# Substitutions in a minibinder against superoxide dismutase [Mn] 1

Target, superoxide dismutase [Mn] 1: MAFELPKLPYAFDALEPHFDKETMEIHHDRHHNTYVTKLNAAVEGTDLESKSIEEIVANLDSVPANIQTAVRNNGGGHLNHSLFWELLSPNSEEKGTVVEKIKEQWGSLEEFKKEFADKAAARFGSGWAWLVVNNGQLEIVTTPNQDNPLTEGKTPILGLDVWEHAYYLKYQNKRPDYIGAFWNVVNWEKVDELYNATK

Starting binder: ELEERIKKFVKEIKKLIKEYAKSKDVEEYSVDVEIDEEDGKIIISFKVLFRDKNGKYYKEDYVFIIDGDEVEFKYEKR

Here is the predicted structure of the unmutated complex.
Amino acid sequence: MAFELPKLPYAFDALEPHFDKETMEIHHDRHHNTYVTKLNAAVEGTDLESKSIEEIVANLDSVPANIQTAVRNNGGGHLNHSLFWELLSPNSEEKGTVVEKIKEQWGSLEEFKKEFADKAAARFGSGWAWLVVNNGQLEIVTTPNQDNPLTEGKTPILGLDVWEHAYYLKYQNKRPDYIGAFWNVVNWEKVDELYNATK
Amino acid sequence: ELEERIKKFVKEIKKLIKEYAKSKDVEEYSVDVEIDEEDGKIIISFKVLFRDKNGKYYKEDYVFIIDGDEVEFKYEKR
């Protein structure tokens, strides 16, 4: 198999009470696993089997037309969720060069969180909210479905899944409560690592 | 204007699906909505995950393909 379901870097209940155990089990073992299975089926026998998912998603226009939709959706899903697990931690500490950059650009971490939350809550339908690096500057963007900012040349360093499957068991229609809980489980060390890799 | 009509349609269909889910003997449910465009057609997928009272999961997909004034509907239970 060209692509594999990554192991969760913590126990399924490690993010309680913010991200409930049952959601984490389903999200990782069912949703992410399905993206991997369908991605592998789509790329079987092609040269895409030897490329990283980041390279594939950054260059979707180069994917053969007959598999492009399947690769976009399932490759995006695999990339997004692989990153997402790394961006979460049971031990969230707001520190690093990236936090200082956020404060420079937004005035405070609180003002950044408000703008991020507003955009994440306003994303209509299924999608993601992202903090990206674009030409050395941080931006907050959203993407529909499983689209990833790499396709537009923007490097994601933080992401929040706002598909209903990500939160509905615990939060139902209260997406803002889910977004509020997210700040308790952000892996700022990883965010900072990704930010500094763009320099 | 088309974007606002799609949003209204999605909200109405999602409401109906949630009412239907409440009428079933299920413990929990979620609705994922995907909106895509392909060759001038708008494809709106409502992917519903149910958990029954015995803890068993199943999925139902409701897919609307809008091509100008024509609408094709597809349904699948998994």

All structures described here, and all gains, losses and neutral effects, are computed rather than measured.

## Helix 1 and strand 1

Step 1, p.Lys14Leu, replaces a lysine in binder helix 1 that forms a salt bridge with target Glu164. For this variant, predicted affinity falls sharply relative to the starting design, which remains the running best. The variant cannot be placed reliably on the target. Leucine cannot pair with a carboxylate, so the lost salt bridge is the likely cause.

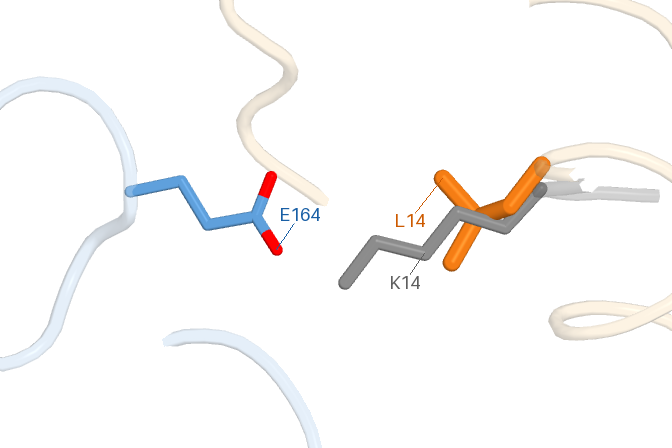
The p.Lys14Leu site beside target Glu164, with the old side chain in gray, the new one in orange and the target in blue. Here and below, any dashes link polar atoms that lie close in one sampled model; only those that persist from model to model count as bonds in the text.

Step 2, p.Ile35Asn, alters a strand 1 residue that rests against target Phe124 and hydrogen-bonds through its backbone to target Asn145. The computed outcome, compared with the running best, is a loss, and Ile35 stays. No well-defined complex emerges, probably because a polar amide is a poor partner for the phenyl ring.

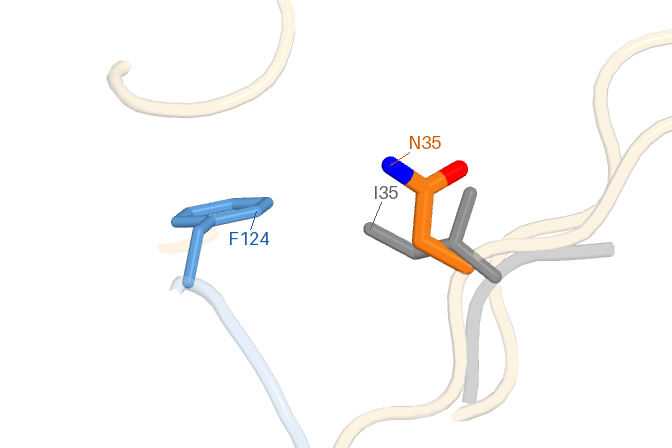
The p.Ile35Asn site with target Phe124.

In step 3, p.Glu28Leu replaces a strand 1 glutamate lying against target Leu169. The variant gains predicted affinity and becomes the running best. Leu28 only grazes target Tyr168, but binder Tyr29 now meets target Ile26 and Leu169, and binder Ser30 shifts from target Tyr168 to His165. Removing a charge beside a nonpolar patch may let the strand settle better.

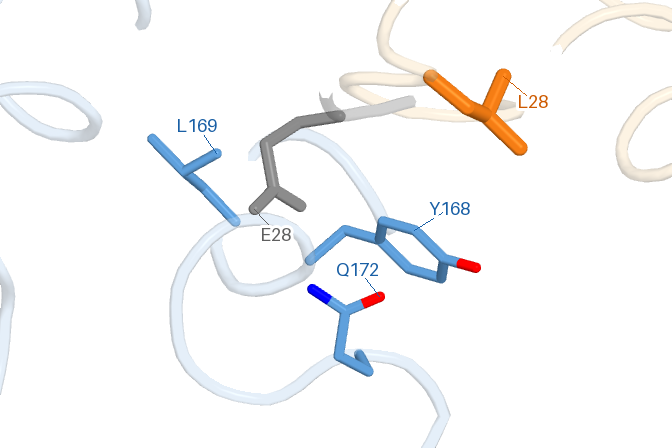
The p.Glu28Leu site with target Tyr168, Leu169 and Gln172.

Step 4 combines p.Val10Phe and p.Ser30Val. In the binder, Val10 of helix 1 contacts target Phe124, and Ser30 contacts target Glu164 and His165. Carrying both substitutions, the binder forms a much weaker modelled interaction than the running best, and neither is kept. Its placement is uncertain. Crowding by phenylalanine or loss of the serine hydroxyl could be responsible, but the effects cannot be separated.

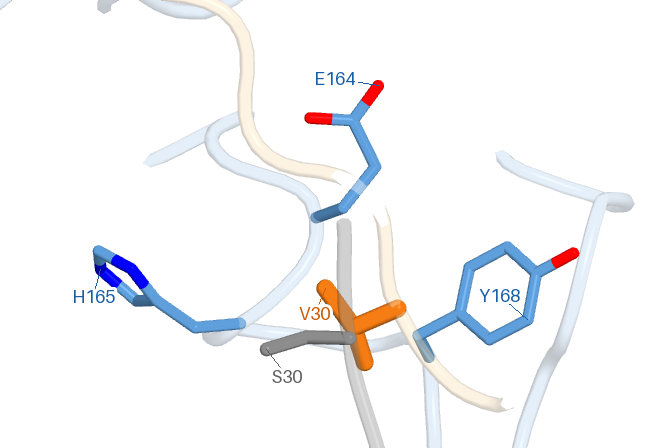
The p.Ser30Val site with target Glu164, His165 and Tyr168.

Step 5, p.Ser30Tyr, changes only that serine beside target Glu164 and His165. On balance, predicted binding is essentially unaffected, and Ser30 stays. The tyrosine keeps both contacts, reaches target Tyr168, and both touches and hydrogen-bonds to target His31. A large ring evidently fits, although its added contacts bring no clear benefit.

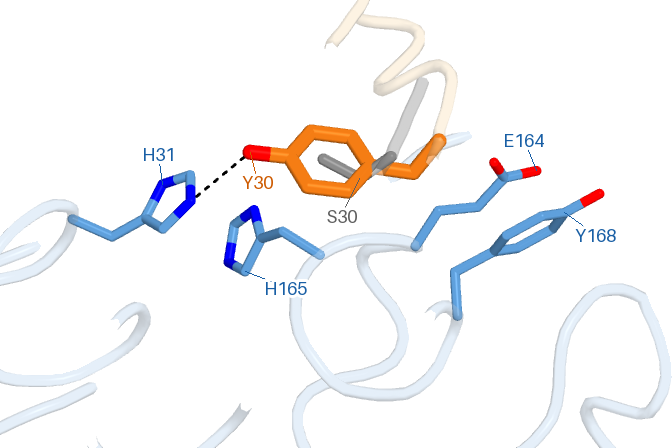
The p.Ser30Tyr site with target His31, Glu164, His165 and Tyr168.

Step 6 pairs p.Asp32His with p.Val33Ser in strand 1. Binder Asp32 lies against target Trp163 and His165, hydrogen-bonding to the His165 side chain and the backbone of Glu164 and His165. Binder Val33 hydrogen-bonds through its backbone to target Ser126. With this pair, computed binding comes out far weaker than for the running best, and both are dropped. No dependable binding mode results. Histidine probably cannot reproduce the carboxylate's hydrogen bonds, and serine favors a strand less than valine does, so either may contribute.

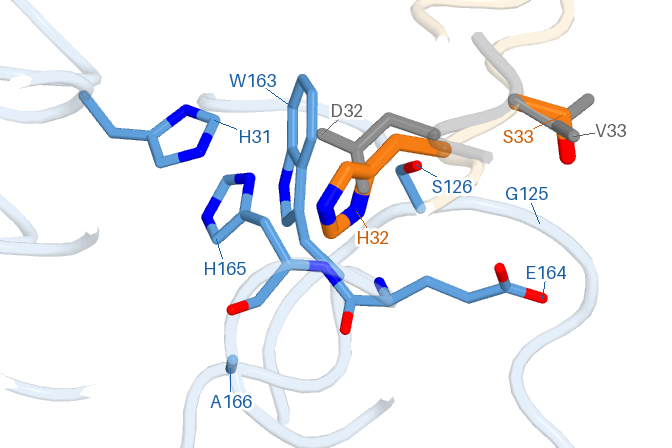
The p.Asp32His and p.Val33Ser variant laid onto the earlier design's pose, with target residues including Ser126, Trp163, Glu164 and His165.

Step 7 introduces p.Lys14Asn and p.Asp36Lys, replacing the helix 1 partner of target Glu164 and a strand 1 aspartate that hydrogen-bonds to target Asn145. Predicted affinity falls steeply relative to the running best, which is retained. Neither new residue holds a stable target contact, and binder Ser30 loses touch with target Glu164. The lost salt bridge fits step 1, although the charge reversal at position 36 may also matter.

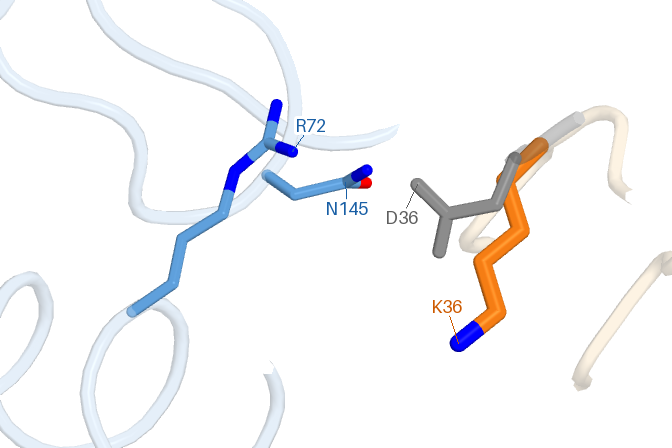
The p.Asp36Lys site with target Arg72 and Asn145.

Step 8 applies p.Lys7Asp and p.Lys18Leu to helix 1, where binder Lys7 leans on target Phe124 and binder Lys18 brushes target Tyr168. The modelled outcome against the running best is a large loss, so both lysines stay. The complex is too uncertain to assign contacts. Aspartate lacks the long aliphatic stem that lysine can lay against a ring, a plausible cause that this pair does not isolate.

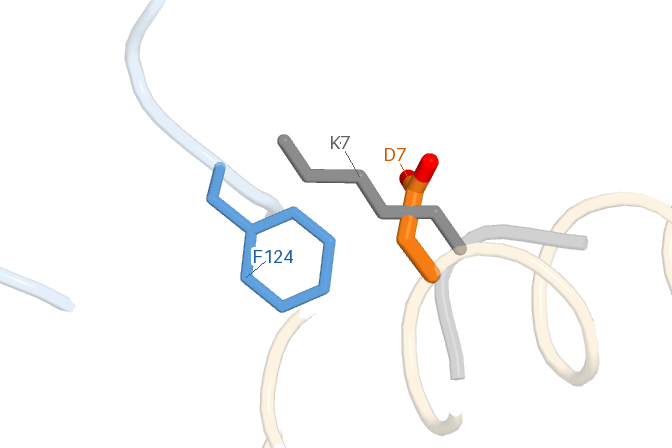
The p.Lys7Asp site with target Phe124.

## Across the binder's sheet

Step 9, p.Tyr57Ile, replaces a strand 3 tyrosine that hydrogen-bonds to target Glu22 and contacts target Ile26. The variant roughly keeps its predicted affinity and is not adopted. Ile57 still meets Ile26, while binder Tyr29 now touches and hydrogen-bonds to Glu22, perhaps compensating for the missing hydroxyl.

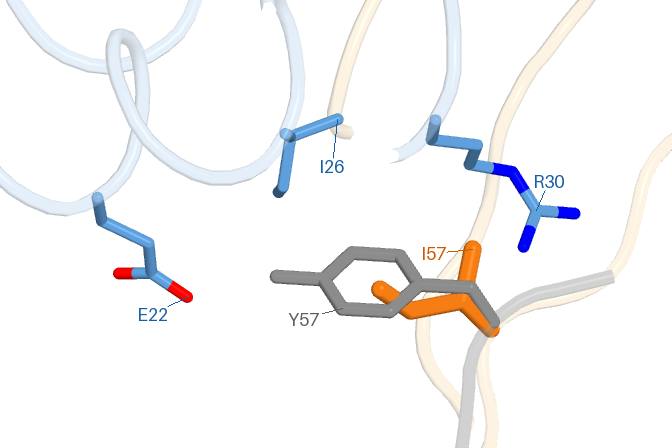
The p.Tyr57Ile site with target Glu22, Ile26 and Arg30.

In step 10, p.Tyr29Leu changes the strand 1 tyrosine resting on target Ile26 and Leu169. Carrying it, the binder is predicted to interact more strongly than the running best, and takes its place. Leu29 retains only the Leu169 contact, but binder Leu28 settles against target Tyr168 and binder Tyr57 against target Arg30. Binder Ser30 loses contact with target Glu164, and Tyr57 loses its hydrogen bond to target Glu22. The smaller nonpolar side chain may allow its neighbors a closer fit.

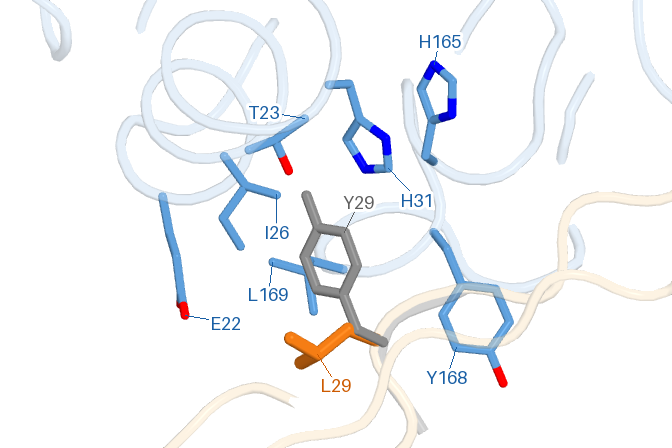
The p.Tyr29Leu site with target residues including Glu22, Ile26, Tyr168 and Leu169.

Step 11 joins p.Leu49Val in strand 2 with p.Lys59Val in strand 3. The leucine lightly touches target Ile26 and His31, and the lysine skims target Thr34. The net prediction is poorer binding, and both substitutions are discarded. Val49 keeps only a faint contact with His31, and Val59 has no persistent partner. Valine may be too short at either position or both.

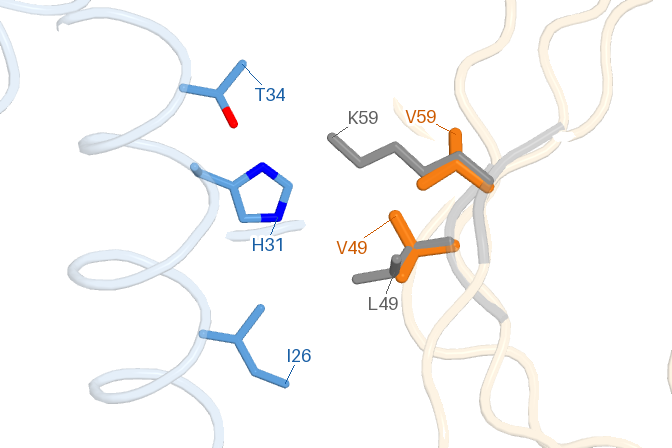
The p.Leu49Val and p.Lys59Val sites with target Ile26, His31 and Thr34.

Step 12, p.Val31Met, alters a strand 1 residue whose backbone hydrogen-bonds to target Glu164. With methionine, modelled binding comes out weaker than for the running best, so Val31 stays. The hydrogen bond gives way to a marginal contact. The β-branched valine probably helps hold the backbone in the geometry this bond requires.

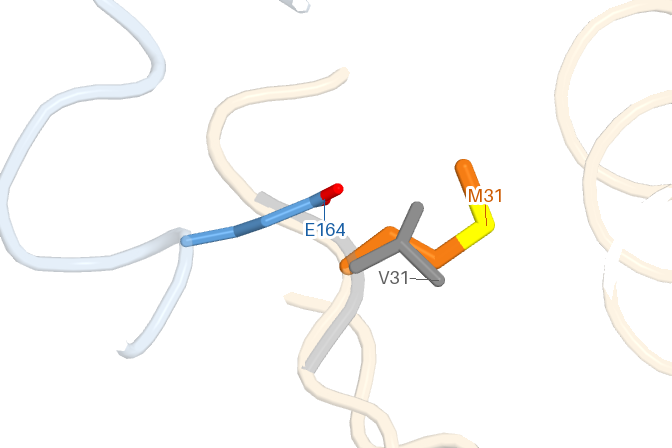
The p.Val31Met site with target Glu164.

Step 13, p.Glu34Asp, shortens a strand 1 side chain lying against target Asn145 and Trp163. Relative to the running best, computed affinity falls greatly, and Glu34 is retained. Aspartate has the same charge and touches the same residues, so the contacts do not explain the result.

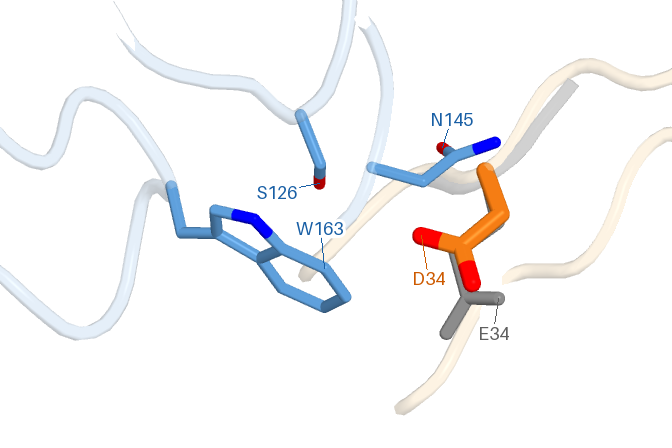
The p.Glu34Asp site with target Ser126, Asn145 and Trp163.

## Strands 2 and 3

Step 14, p.Tyr57Phe, removes the hydroxyl from a binder ring that contacts target Ile26 and Arg30. The variant is expected to keep about the same affinity, leaving the running best unchanged. Phe57 preserves both contacts, which suggests, with step 9, that the hydroxyl is dispensable.

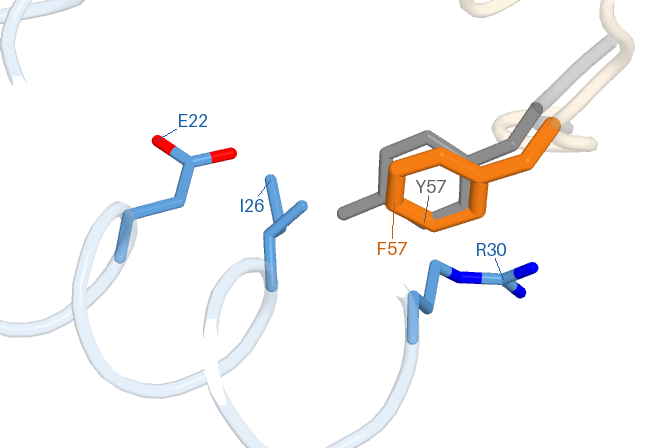
The p.Tyr57Phe site with target Glu22, Ile26 and Arg30.

In step 15, p.Lys59Glu reverses the charge of the strand 3 residue that skims target Thr34. The predicted outcome against the running best is a gain, and Glu59 is carried forward. It forms a salt bridge with target Arg30. This pairing, which neither lysine nor valine can offer, is the likely reason.

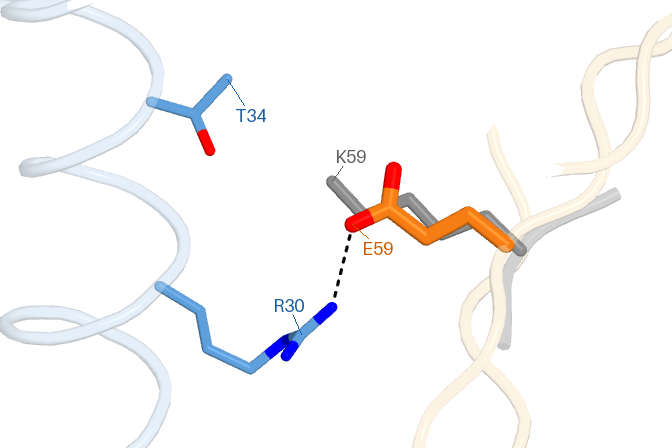
The p.Lys59Glu site with target Arg30 and Thr34.

Step 16, p.Arg51Tyr, replaces a strand 2 arginine that forms a salt bridge with target Glu22. Carrying tyrosine, the binder forms a weaker computed interaction than the running best, so Arg51 stays. Tyr51 makes no lasting target contact, presumably because a neutral ring lacks arginine's attraction to the carboxylate.

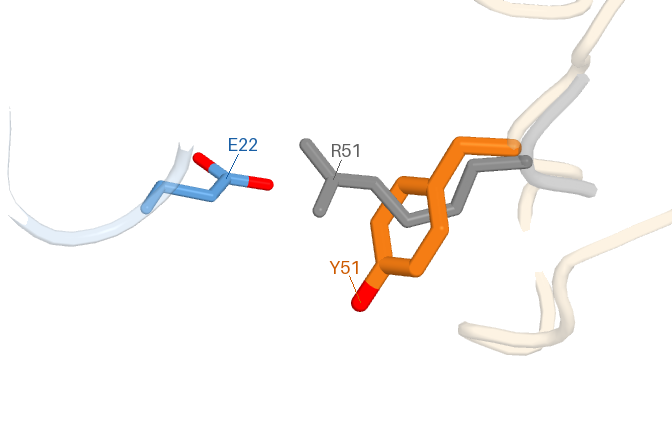
The p.Arg51Tyr site with target Glu22.

Step 17 combines p.Lys47Glu and p.Tyr57Leu. Binder Lys47, in strand 2, has no consistent target contact, while binder Tyr57 rests on target Ile26 and Arg30. The net prediction is improved binding, and the variant becomes the running best. Glu47 just reaches target Trp163, and Leu57 keeps the tyrosine's partners. Such similar contacts leave the gain unexplained, and neither substitution can be credited alone.

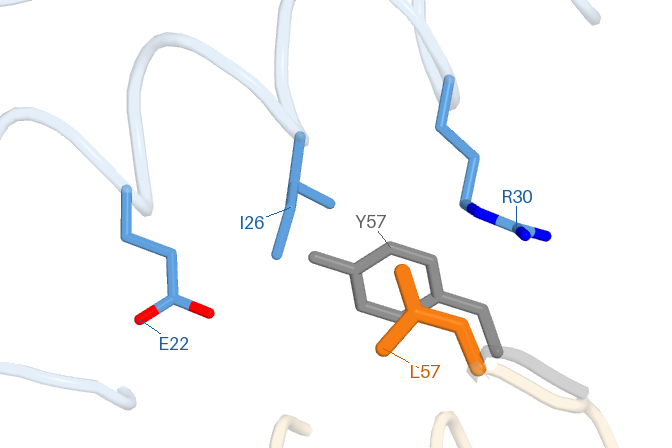
The p.Tyr57Leu site with target Glu22, Ile26 and Arg30.

## The whole interface

The best design overall carries p.Glu28Leu, p.Tyr29Leu, p.Lys47Glu, p.Tyr57Leu and p.Lys59Glu. It is predicted to bind far better than the starting design, through a confidently modelled interface.

Final binder: ELEERIKKFVKEIKKLIKEYAKSKDVELLSVDVEIDEEDGKIIISFEVLFRDKNGKLYEEDYVFIIDGDEVEFKYEKR

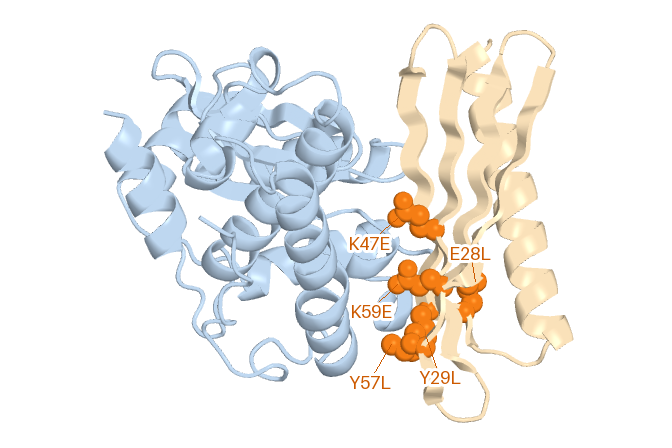
The final complex, with the target in pale blue, the binder in pale orange and side chains that differ from the start as orange spheres.

The predictions favor a binder anchored by strand 1. Its Asp32 supplies a small carboxylate that hydrogen-bonds to target Glu164 and His165, while the β-branched Val31, Val33 and Ile35 present their backbones to target Glu164, Ser126 and Asn145, respectively. At binder position 34, beside target Trp163, glutamate is strongly preferred to aspartate.

Around this strand, the predictions favor aliphatic packing and complementary charge. Binder Lys7, Val10 and Ile35 cover target Phe124, and binder Leu28 and Leu29 meet target Tyr168 and Leu169. Binder position 57 accepts aliphatic or aromatic side chains against target Ile26. Binder Lys14, Arg51 and Glu59 pair with target Glu164, Glu22 and Arg30, respectively. Binder Arg78 lies near target Lys38, a possible repulsion that remains untested.

The predictions argue against removing the salt bridges at binder positions 14 and 51, making position 35 polar, shortening Glu34 or placing methionine at position 31. They also give no reward for added contacts alone, as tyrosine at binder position 30 illustrates.